# Reading the interface between a minibinder and a lipocalin-like protein

The surface that this binder covers is a patch of beta strands bordered by loops. The strands offer nonpolar side chains mixed with small polar ones, while the loops expose backbone groups and two positively charged arginines. The patch belongs to a lipocalin-like domain-containing protein from Bacteroidales, and the binder is a 63-residue miniprotein with three helices. Nothing here comes from an experiment: the structures and all changes in binding are a model's predictions.

Target sequence: MKNFTLIACLTLGLISCSNTGYEKKIPGSWCEPIPGRAQDVQGIKFQKDGKASSINMATLQYKSWKINGKTLILEGESTGNRQTLHFSDTLNIIQLDKDQLILKKGVGYQIHYKRYN

Starting binder sequence: MEEAEEKLQQFLRALILIFGFKEEQLIEVAKDTYAEDFGIEDEEELEELAKKIVEKVKKELAA

Modelled complex:
């Protein structure tokens, strides 16, 4: 006797590569006012290939980025007091759209970037 | 002098936010920087300047 087994079709598994779309939205240059110097900006440039670089920051050099869900992971180096310190920093993406990137680190620190042209 | 101090502030911000340095560590970094890059030799002046800039950076980040 042969049992007919219903084959579960996985056609729905082909629908989504990323529900947030953050990887496609983040490329570009994003800046904030420099603390204590609101007329000047600093920030991060994200390249589509996963490279990152710093904008107007002498001691903090971003090198690469990746996104895992709502998490942004930034890697780079910080240089000062005759030291070079390597880092891998993890930030939560609170908002990312055409004009704004809002990142949160820990409980209370937020960084508000605007897209810089 | 202002440009060099801005670099120190930027480095101290990273030490706090990225590396989790505590106040004592931040003060020592600042003292070393003032001694080496600003040429300050007086220990009492170094301590005062270092405490001042570390406090300034911590206030900026808490705002």
């Amino acid at each position: 006797m042969k049992n007919f087994t219903l084959i579960a079709c996985l056609t729905l598994g082909l629908i989504s590569c990323s529900n947030t779309g953050y990887e496609k939205k983040i490329p570009g240059s994003w800046c904030e006012p420099i603390p204590g110097r609101a007329q000047d900006v600093q920030g991060i440039k994200f390249q589509k290939d996963g490279k990152a670089s710093s904008i107007n920051m002498a001691t903090l050099q971003y090198k690469s980025w990746k996104i895992n869900g709502k998490t942004l992971i930034l890697e780079g180096e910080s240089t000062g007091n005759r030291q070079t310190l390597h880092f891998s920093d993890t930030l939560n993406i609170i908002q990312l759209d055409k004009d704004q990137l809002i990142l949160k680190k820990g409980v209370g620190y937020q960084i508000h970037y605007k897209r810089y042209n | 002098m202002e440009e060099a101090e801005e670099k120190l502030q930027q480095f101290l911000r990273a030490l706090i936010l990225i590396f989790g340095f505590k106040e004592e560590q931040l003060i020592e970094v600042a003292k070393d920087t003032y001694a080496e890059d600003f040429g300050i030799e007086d220990e009492e002046e170094l301590e005062e300047l270092a405490k001042k800039i570390v406090e300034k950076v911590k206030k900026e980040l808490a705002a």

Helix 1 of the binder makes most of the starting contacts. Helix 2 meets the target loop holding Asn81 and Arg82, and the end of helix 3 reaches target Tyr109. Each design makes one substitution in the running best, initially the starting binder, and is compared with it. A substitution is carried forward only if it improves the prediction.

## The middle of helix 1

What happens when binder Ala14 changes to Asn? The alanine's small methyl group only grazes Ser78, on a target strand.

Result: Predicted affinity increases, and this design becomes the running best. Asn14 forms hydrogen bonds with target Ser78 and with both the side chain and backbone of Thr59, and it rests against Leu60. Several neighbouring contacts also shift. The likely reason for the gain is that an amide, which can both donate and accept hydrogen bonds, engages polar groups that a methyl cannot.

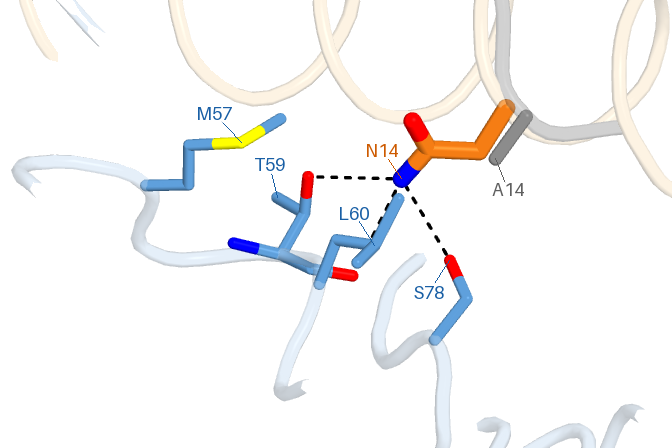
Binder Ala14 to Asn, with the old side chain in gray, the new one in orange, and target Met57, Thr59, Leu60 and Ser78 in blue. Each close-up shows one of several predicted models, with close polar atoms joined by dashes; the description keeps to bonds found in a majority of the models.

Binder Gln10 lies against target Met57 and Thr59, hydrogen bonding to the Thr59 side chain and the backbone of Ala58 and Thr59. What does Gln10 to Glu do?

Result: The modelled interaction gets stronger, so Glu10 joins Asn14 in the running best. It keeps the glutamine's contacts, and binder Glu60 now meets target Gly36. With the same partners at position 10, a plausible explanation is that a charged carboxylate accepts the loop's hydrogen bonds better than a neutral amide does.

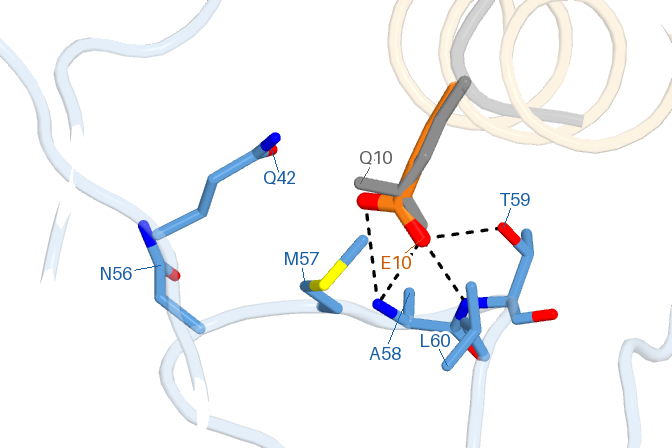
Binder Gln10 to Glu, with target Gln42 and the stretch from Asn56 to Leu60.

How does Arg13 to Lys fare? This binder arginine leans on Pro35 in a target loop, and lysine has the same charge.

Result: Computed binding goes down. Lys13 hardly reaches the proline, binder Leu17 loses a backbone hydrogen bond to target Lys105, and binder Glu60 parts from target Gly36. Any of these losses might contribute.

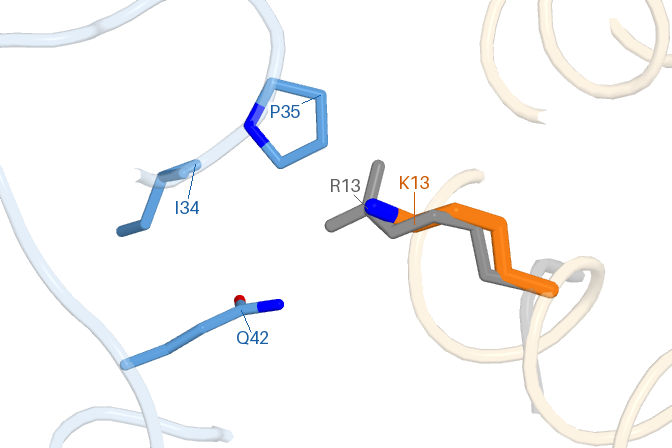
Binder Arg13 to Lys, near target Ile34, Pro35 and Gln42.

And what of Arg13 to Asn, which puts a short, neutral side chain in place of the arginine on target Pro35?

Result: Predicted affinity stays about level, and Arg13 is kept. Asn13 also has little contact with the proline, so losing that contact cannot by itself explain the lysine result. The difference may lie in the contacts of binder Leu17 and Glu60, which survive here.

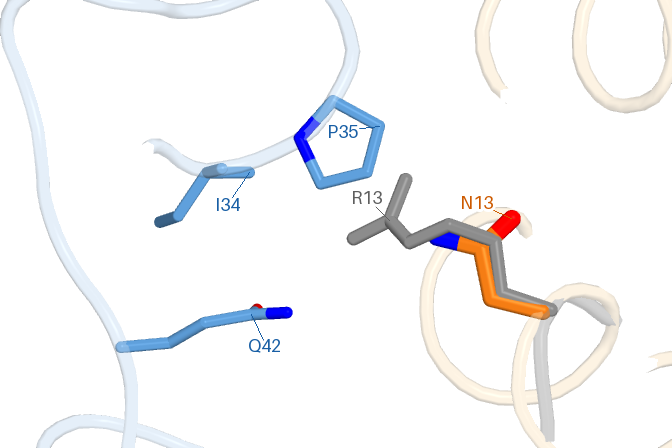
Binder Arg13 to Asn, near target Ile34, Pro35 and Gln42.

## The loops around the strands

On helix 2, binder Val29 touches target Asn81. Does Val29 to Ile, which adds one carbon, matter?

Result: Computed binding is essentially unchanged. Ile29 meets the same asparagine and finds no new partner, suggesting that either branched, nonpolar side chain serves.

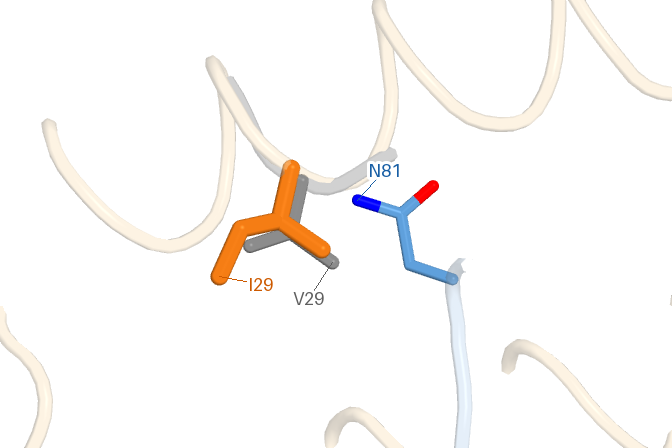
Binder Val29 to Ile, beside target Asn81.

What follows from Glu10 to Arg? The binder's glutamate sits against target Met57 and is hydrogen bonded to Ala58 and Thr59.

Result: The design is predicted to bind far more weakly. Arg10 gives up those hydrogen bonds and lies against target Ile34, close to the positive charge of Arg37. Other contacts rearrange, with binder Lys7 leaving target Ala58 and binder Arg13 leaving target Pro35. Arginine's side chain donates hydrogen bonds where the loop seems to need an acceptor, and charge repulsion probably adds to the cost.

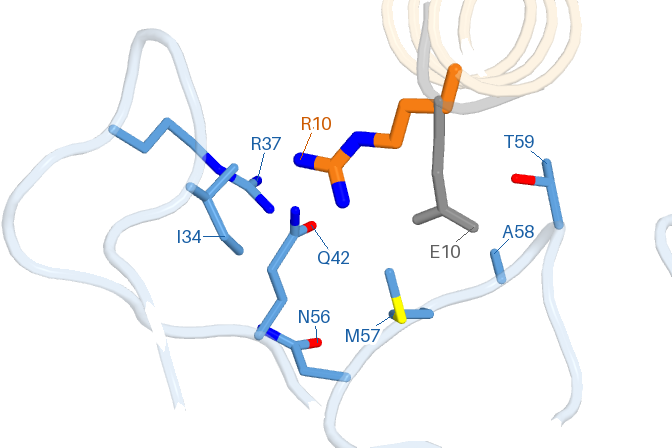
Binder Glu10 to Arg, among target residues including Ile34, Arg37, Met57, Ala58 and Thr59.

Binder Glu36, on helix 2, rests against target Arg82. What does the charge reversal Glu36 to Arg bring here?

Result: The modelled interaction holds about steady. Arg36 still contacts Arg82, despite their like charges. Long side chains beside a loop may have enough freedom and surrounding water to soften the repulsion.

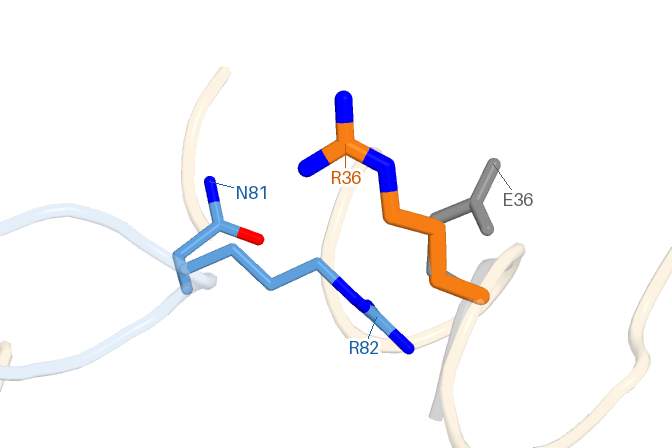
Binder Glu36 to Arg, with target Asn81 and Arg82.

What about Glu36 to Lys, which trades the same glutamate beside target Arg82 for a more concentrated positive charge?

Result: There is no clear change in predicted affinity. Lys36 also lies along the target arginine, which suggests that charge matters little at this position.

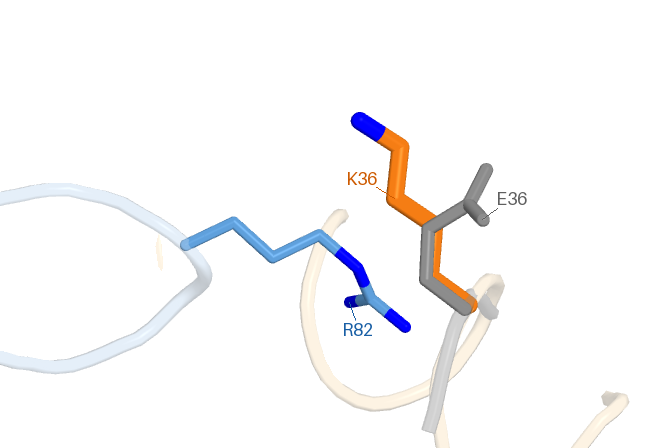
Binder Glu36 to Lys, next to target Arg82.

## The early turns of helix 1

The ring of binder Phe11 covers target Thr59 and the strand residues Ser78, Thr79 and Gly80. How does Phe11 to Asn compare?

Result: This substitution is expected to hurt. Asn11 still touches Thr59 and Gly80 and adds a hydrogen bond to the Gly80 backbone, but it no longer reaches Ser78 or Thr79. Binder Asn14 also loses its bonds to target Ser78 and the Thr59 backbone. One new hydrogen bond apparently cannot repay the lost coverage and the disturbance next door.

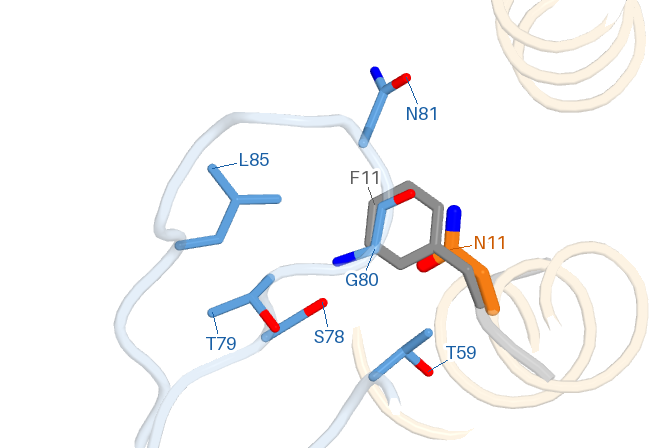
Binder Phe11 to Asn, with target Thr59, Ser78, Thr79, Gly80, Asn81 and Leu85.

Binder Glu6 forms a salt bridge with target Arg37. What is the effect of Glu6 to Ile?

Result: Computed binding remains much the same. Ile6 cannot pair with the arginine's charge and only brushes it. Exposed salt bridges often contribute little because water already stabilizes both charges, and that may be true here.

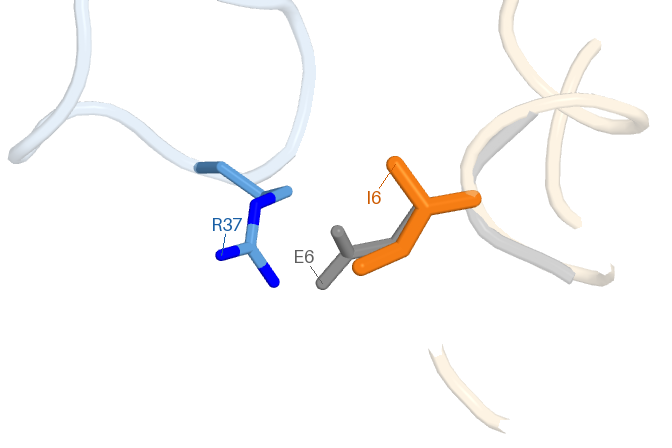
Binder Glu6 to Ile, beside target Arg37.

Where does Lys7 to Leu lead, given that this binder lysine lies across target Ala58 and Thr59?

Result: The design is predicted to bind about as tightly as the running best. Leu7 makes only glancing contact with those two residues, while binder Phe11 picks up target Asn81. The lysine's contacts appear to be dispensable or easily offset.

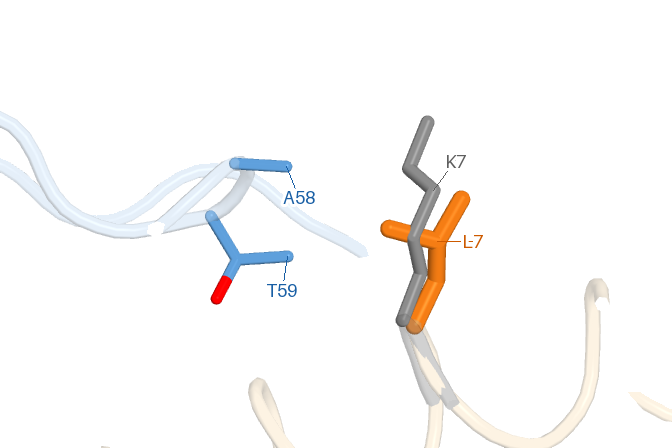
Binder Lys7 to Leu, with target Ala58 and Thr59.

Glu6 to Asp shortens the binder side chain that pairs with target Arg37. Does length matter here?

Result: Predicted affinity hardly moves. Asp6 keeps the salt bridge. Since isoleucine does about as well without one, position 6 seems to have little influence.

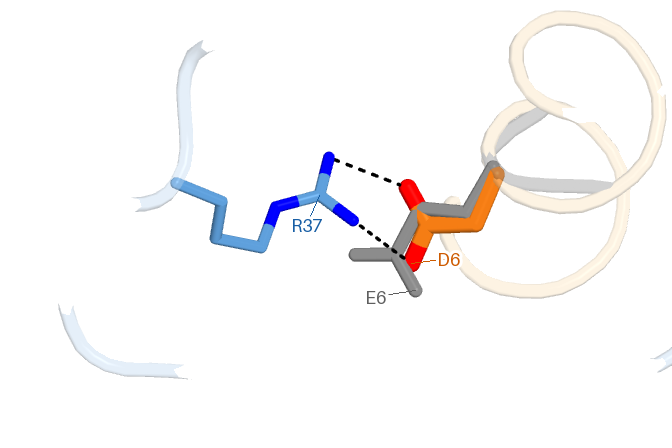
Binder Glu6 to Asp, beside target Arg37.

## The target hairpin from Ser78 to Phe87

On helix 2, binder Asp37 makes a salt bridge with target Arg82. What comes of lengthening it, with Asp37 to Glu?

Result: The substitution is expected neither to help nor to hurt. Glu37 has no lasting contact with the target, but binder Glu36 now forms a salt bridge with Arg82. One acidic residue may simply stand in for its neighbour.

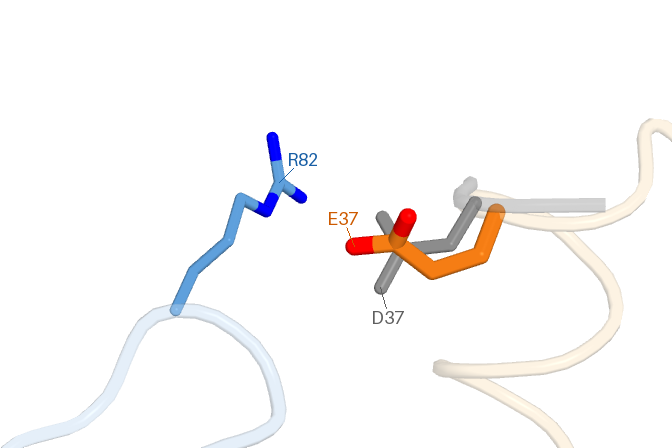
Binder Asp37 to Glu, with target Arg82.

How does Phe11 to Ile turn out? It replaces the binder's ring over target Thr59, Ser78, Thr79 and Gly80 with a branched side chain that is also nonpolar.

Result: Computed binding goes down sharply. Of those four residues, Ile11 reaches only Thr59 and Gly80, and binder Lys7, Glu10 and Asn14 each lose a contact with target Ala58 or Thr59. Both replacements for Phe11 uncover part of the strand, so the ring's reach and flat shape probably matter more than nonpolar character alone. Asparagine's bond to Gly80 may be why it costs less.

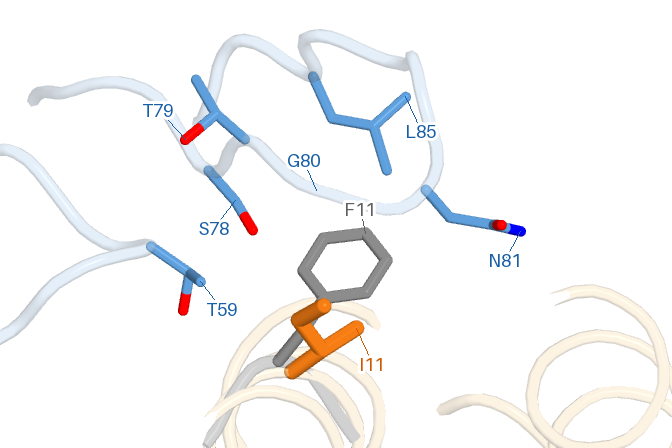
Binder Phe11 to Ile, with target Thr59, Ser78, Thr79, Gly80, Asn81 and Leu85.

Binder Leu15, on helix 1, has only a light contact with target Leu85. What do you expect from Leu15 to Lys?

Result: The modelled interaction gets much weaker. Lys15 merely skims target Ser78 and Leu85, yet binder Phe11 loses contact with Ser78, and binder Asn14 loses its bonds to Ser78 and the Thr59 backbone. Leucine may help position these neighbours, and a charge is likely to be costly in such nonpolar company. A residue's direct contacts can understate its importance.

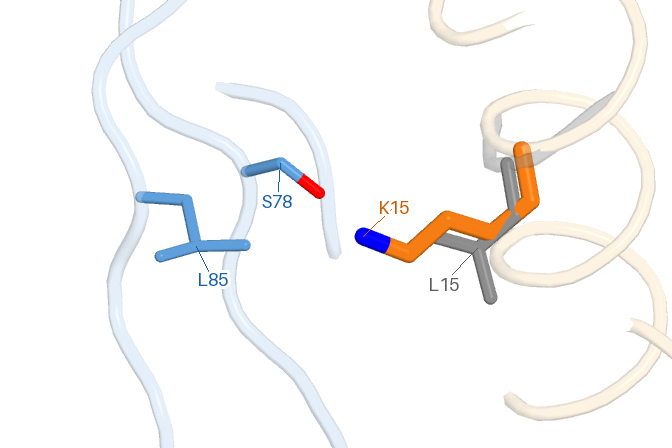
Binder Leu15 to Lys, near target Ser78 and Leu85.

What happens with Val29 to Lys, where the binder's compact valine sits against target Asn81?

Result: Predicted affinity decreases. Lys29 exchanges that contact for a hydrogen bond to target Gln83. Elsewhere, binder Glu36 gains a salt bridge with target Arg82, while binder Phe11 comes away from target Ser78. Given that isoleucine is tolerated, a nonpolar fit beside Asn81 seems worth more than the added polar contacts.

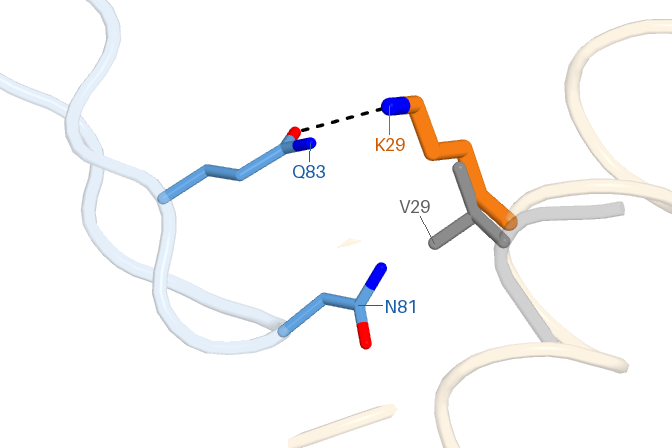
Binder Val29 to Lys, with target Asn81 and Gln83.

Glu36 to Gln removes the charge from a binder side chain that touches target Arg82. How does the prediction respond?

Result: Computed binding is about the same. Gln36 stays against the arginine and forms a hydrogen bond with it. Negative, positive and neutral residues all fare alike here, so the position appears to accept a range of long polar side chains.

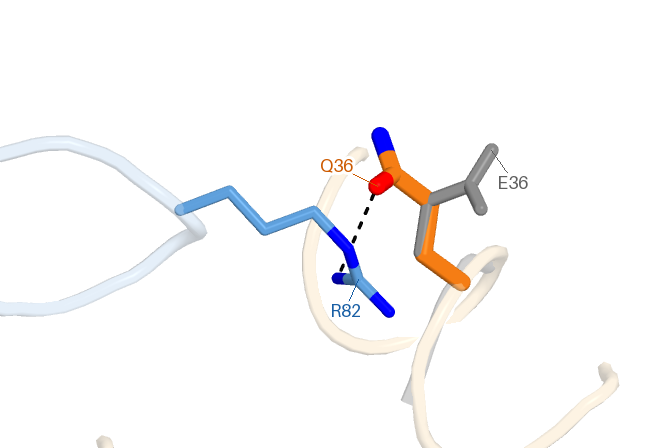
Binder Glu36 to Gln, next to target Arg82.

## The target's Thr59 loop and the binder's helix 3

What does Glu10 to Tyr do? It puts an aromatic ring and a hydroxyl where the binder's glutamate touches target Met57 and bonds to Ala58 and Thr59.

Result: Predicted affinity decreases greatly. The model cannot place this binder on the target with confidence, so there are no new contacts to interpret. Perhaps the ring is too bulky for a site that suits glutamine and glutamate, and one hydroxyl cannot reproduce their hydrogen bonds.

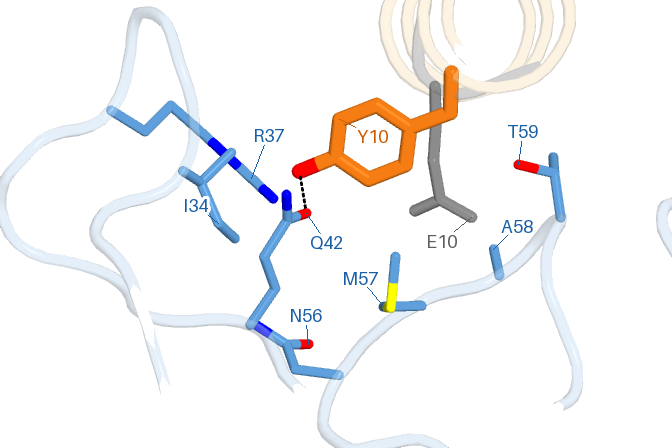
Binder Glu10 to Tyr, among target residues including Ile34, Arg37, Met57, Ala58 and Thr59.

Binder Glu48, on helix 3, makes no consistent contact with the target. Does Glu48 to Arg change anything?

Result: The modelled interaction is about as strong as before. Arg48 does not engage the target either, and the position is probably too remote for its charge to count.

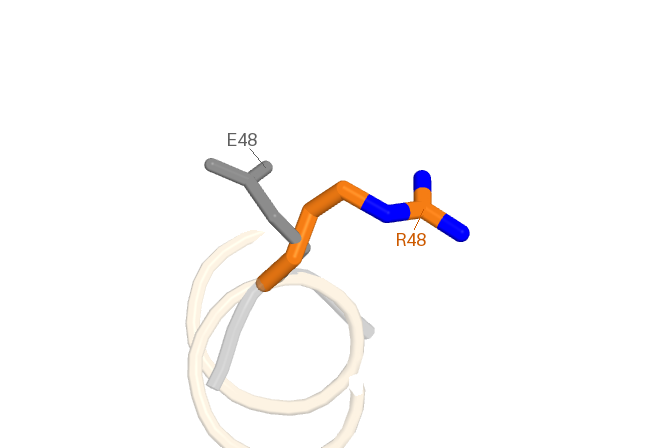
Binder Glu48 to Arg, with no target residue near enough to be drawn.

## The interface as a whole

The best design overall carries Ala14 to Asn and Gln10 to Glu. It is predicted to bind far more tightly than the starting binder, and its interface is modelled with confidence.

Final binder sequence: MEEAEEKLQEFLRNLILIFGFKEEQLIEVAKDTYAEDFGIEDEEELEELAKKIVEKVKKELAA

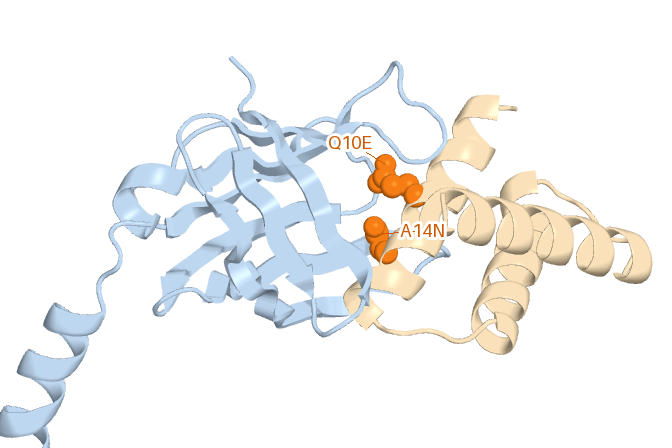
The whole final complex, with the target in pale blue, the binder in pale orange, and the substituted side chains Glu10 and Asn14 as orange spheres.

The predictions favor a binder anchored by positions 10, 11 and 14 of helix 1. Position 10 does best with a slender hydrogen bond acceptor, preferably glutamate, facing target Ala58 and Thr59. Position 11 favors a phenylalanine ring across the target strand from Ser78 to Gly80, and position 14 an asparagine linking target Thr59 and Ser78.

Around this center, the predictions favor nonpolar support: leucine at binder position 15, and valine or isoleucine at 29. Binder Leu17, Ile18 and Phe19 cover nonpolar target residues including Leu60, Leu85, Phe87 and Tyr109, though no design tests them. Binder positions 6, 7, 36, 37 and 48 tolerate the substitutions tried, and position 13 accepts arginine or asparagine.

The choices to avoid, by these predictions, are arginine or tyrosine at binder position 10, smaller side chains in place of the ring at 11, and lysine at 13, 15 or 29. An extra hydrogen bond or salt bridge is not expected to pay off if it disturbs the fit around target Thr59 and Ser78.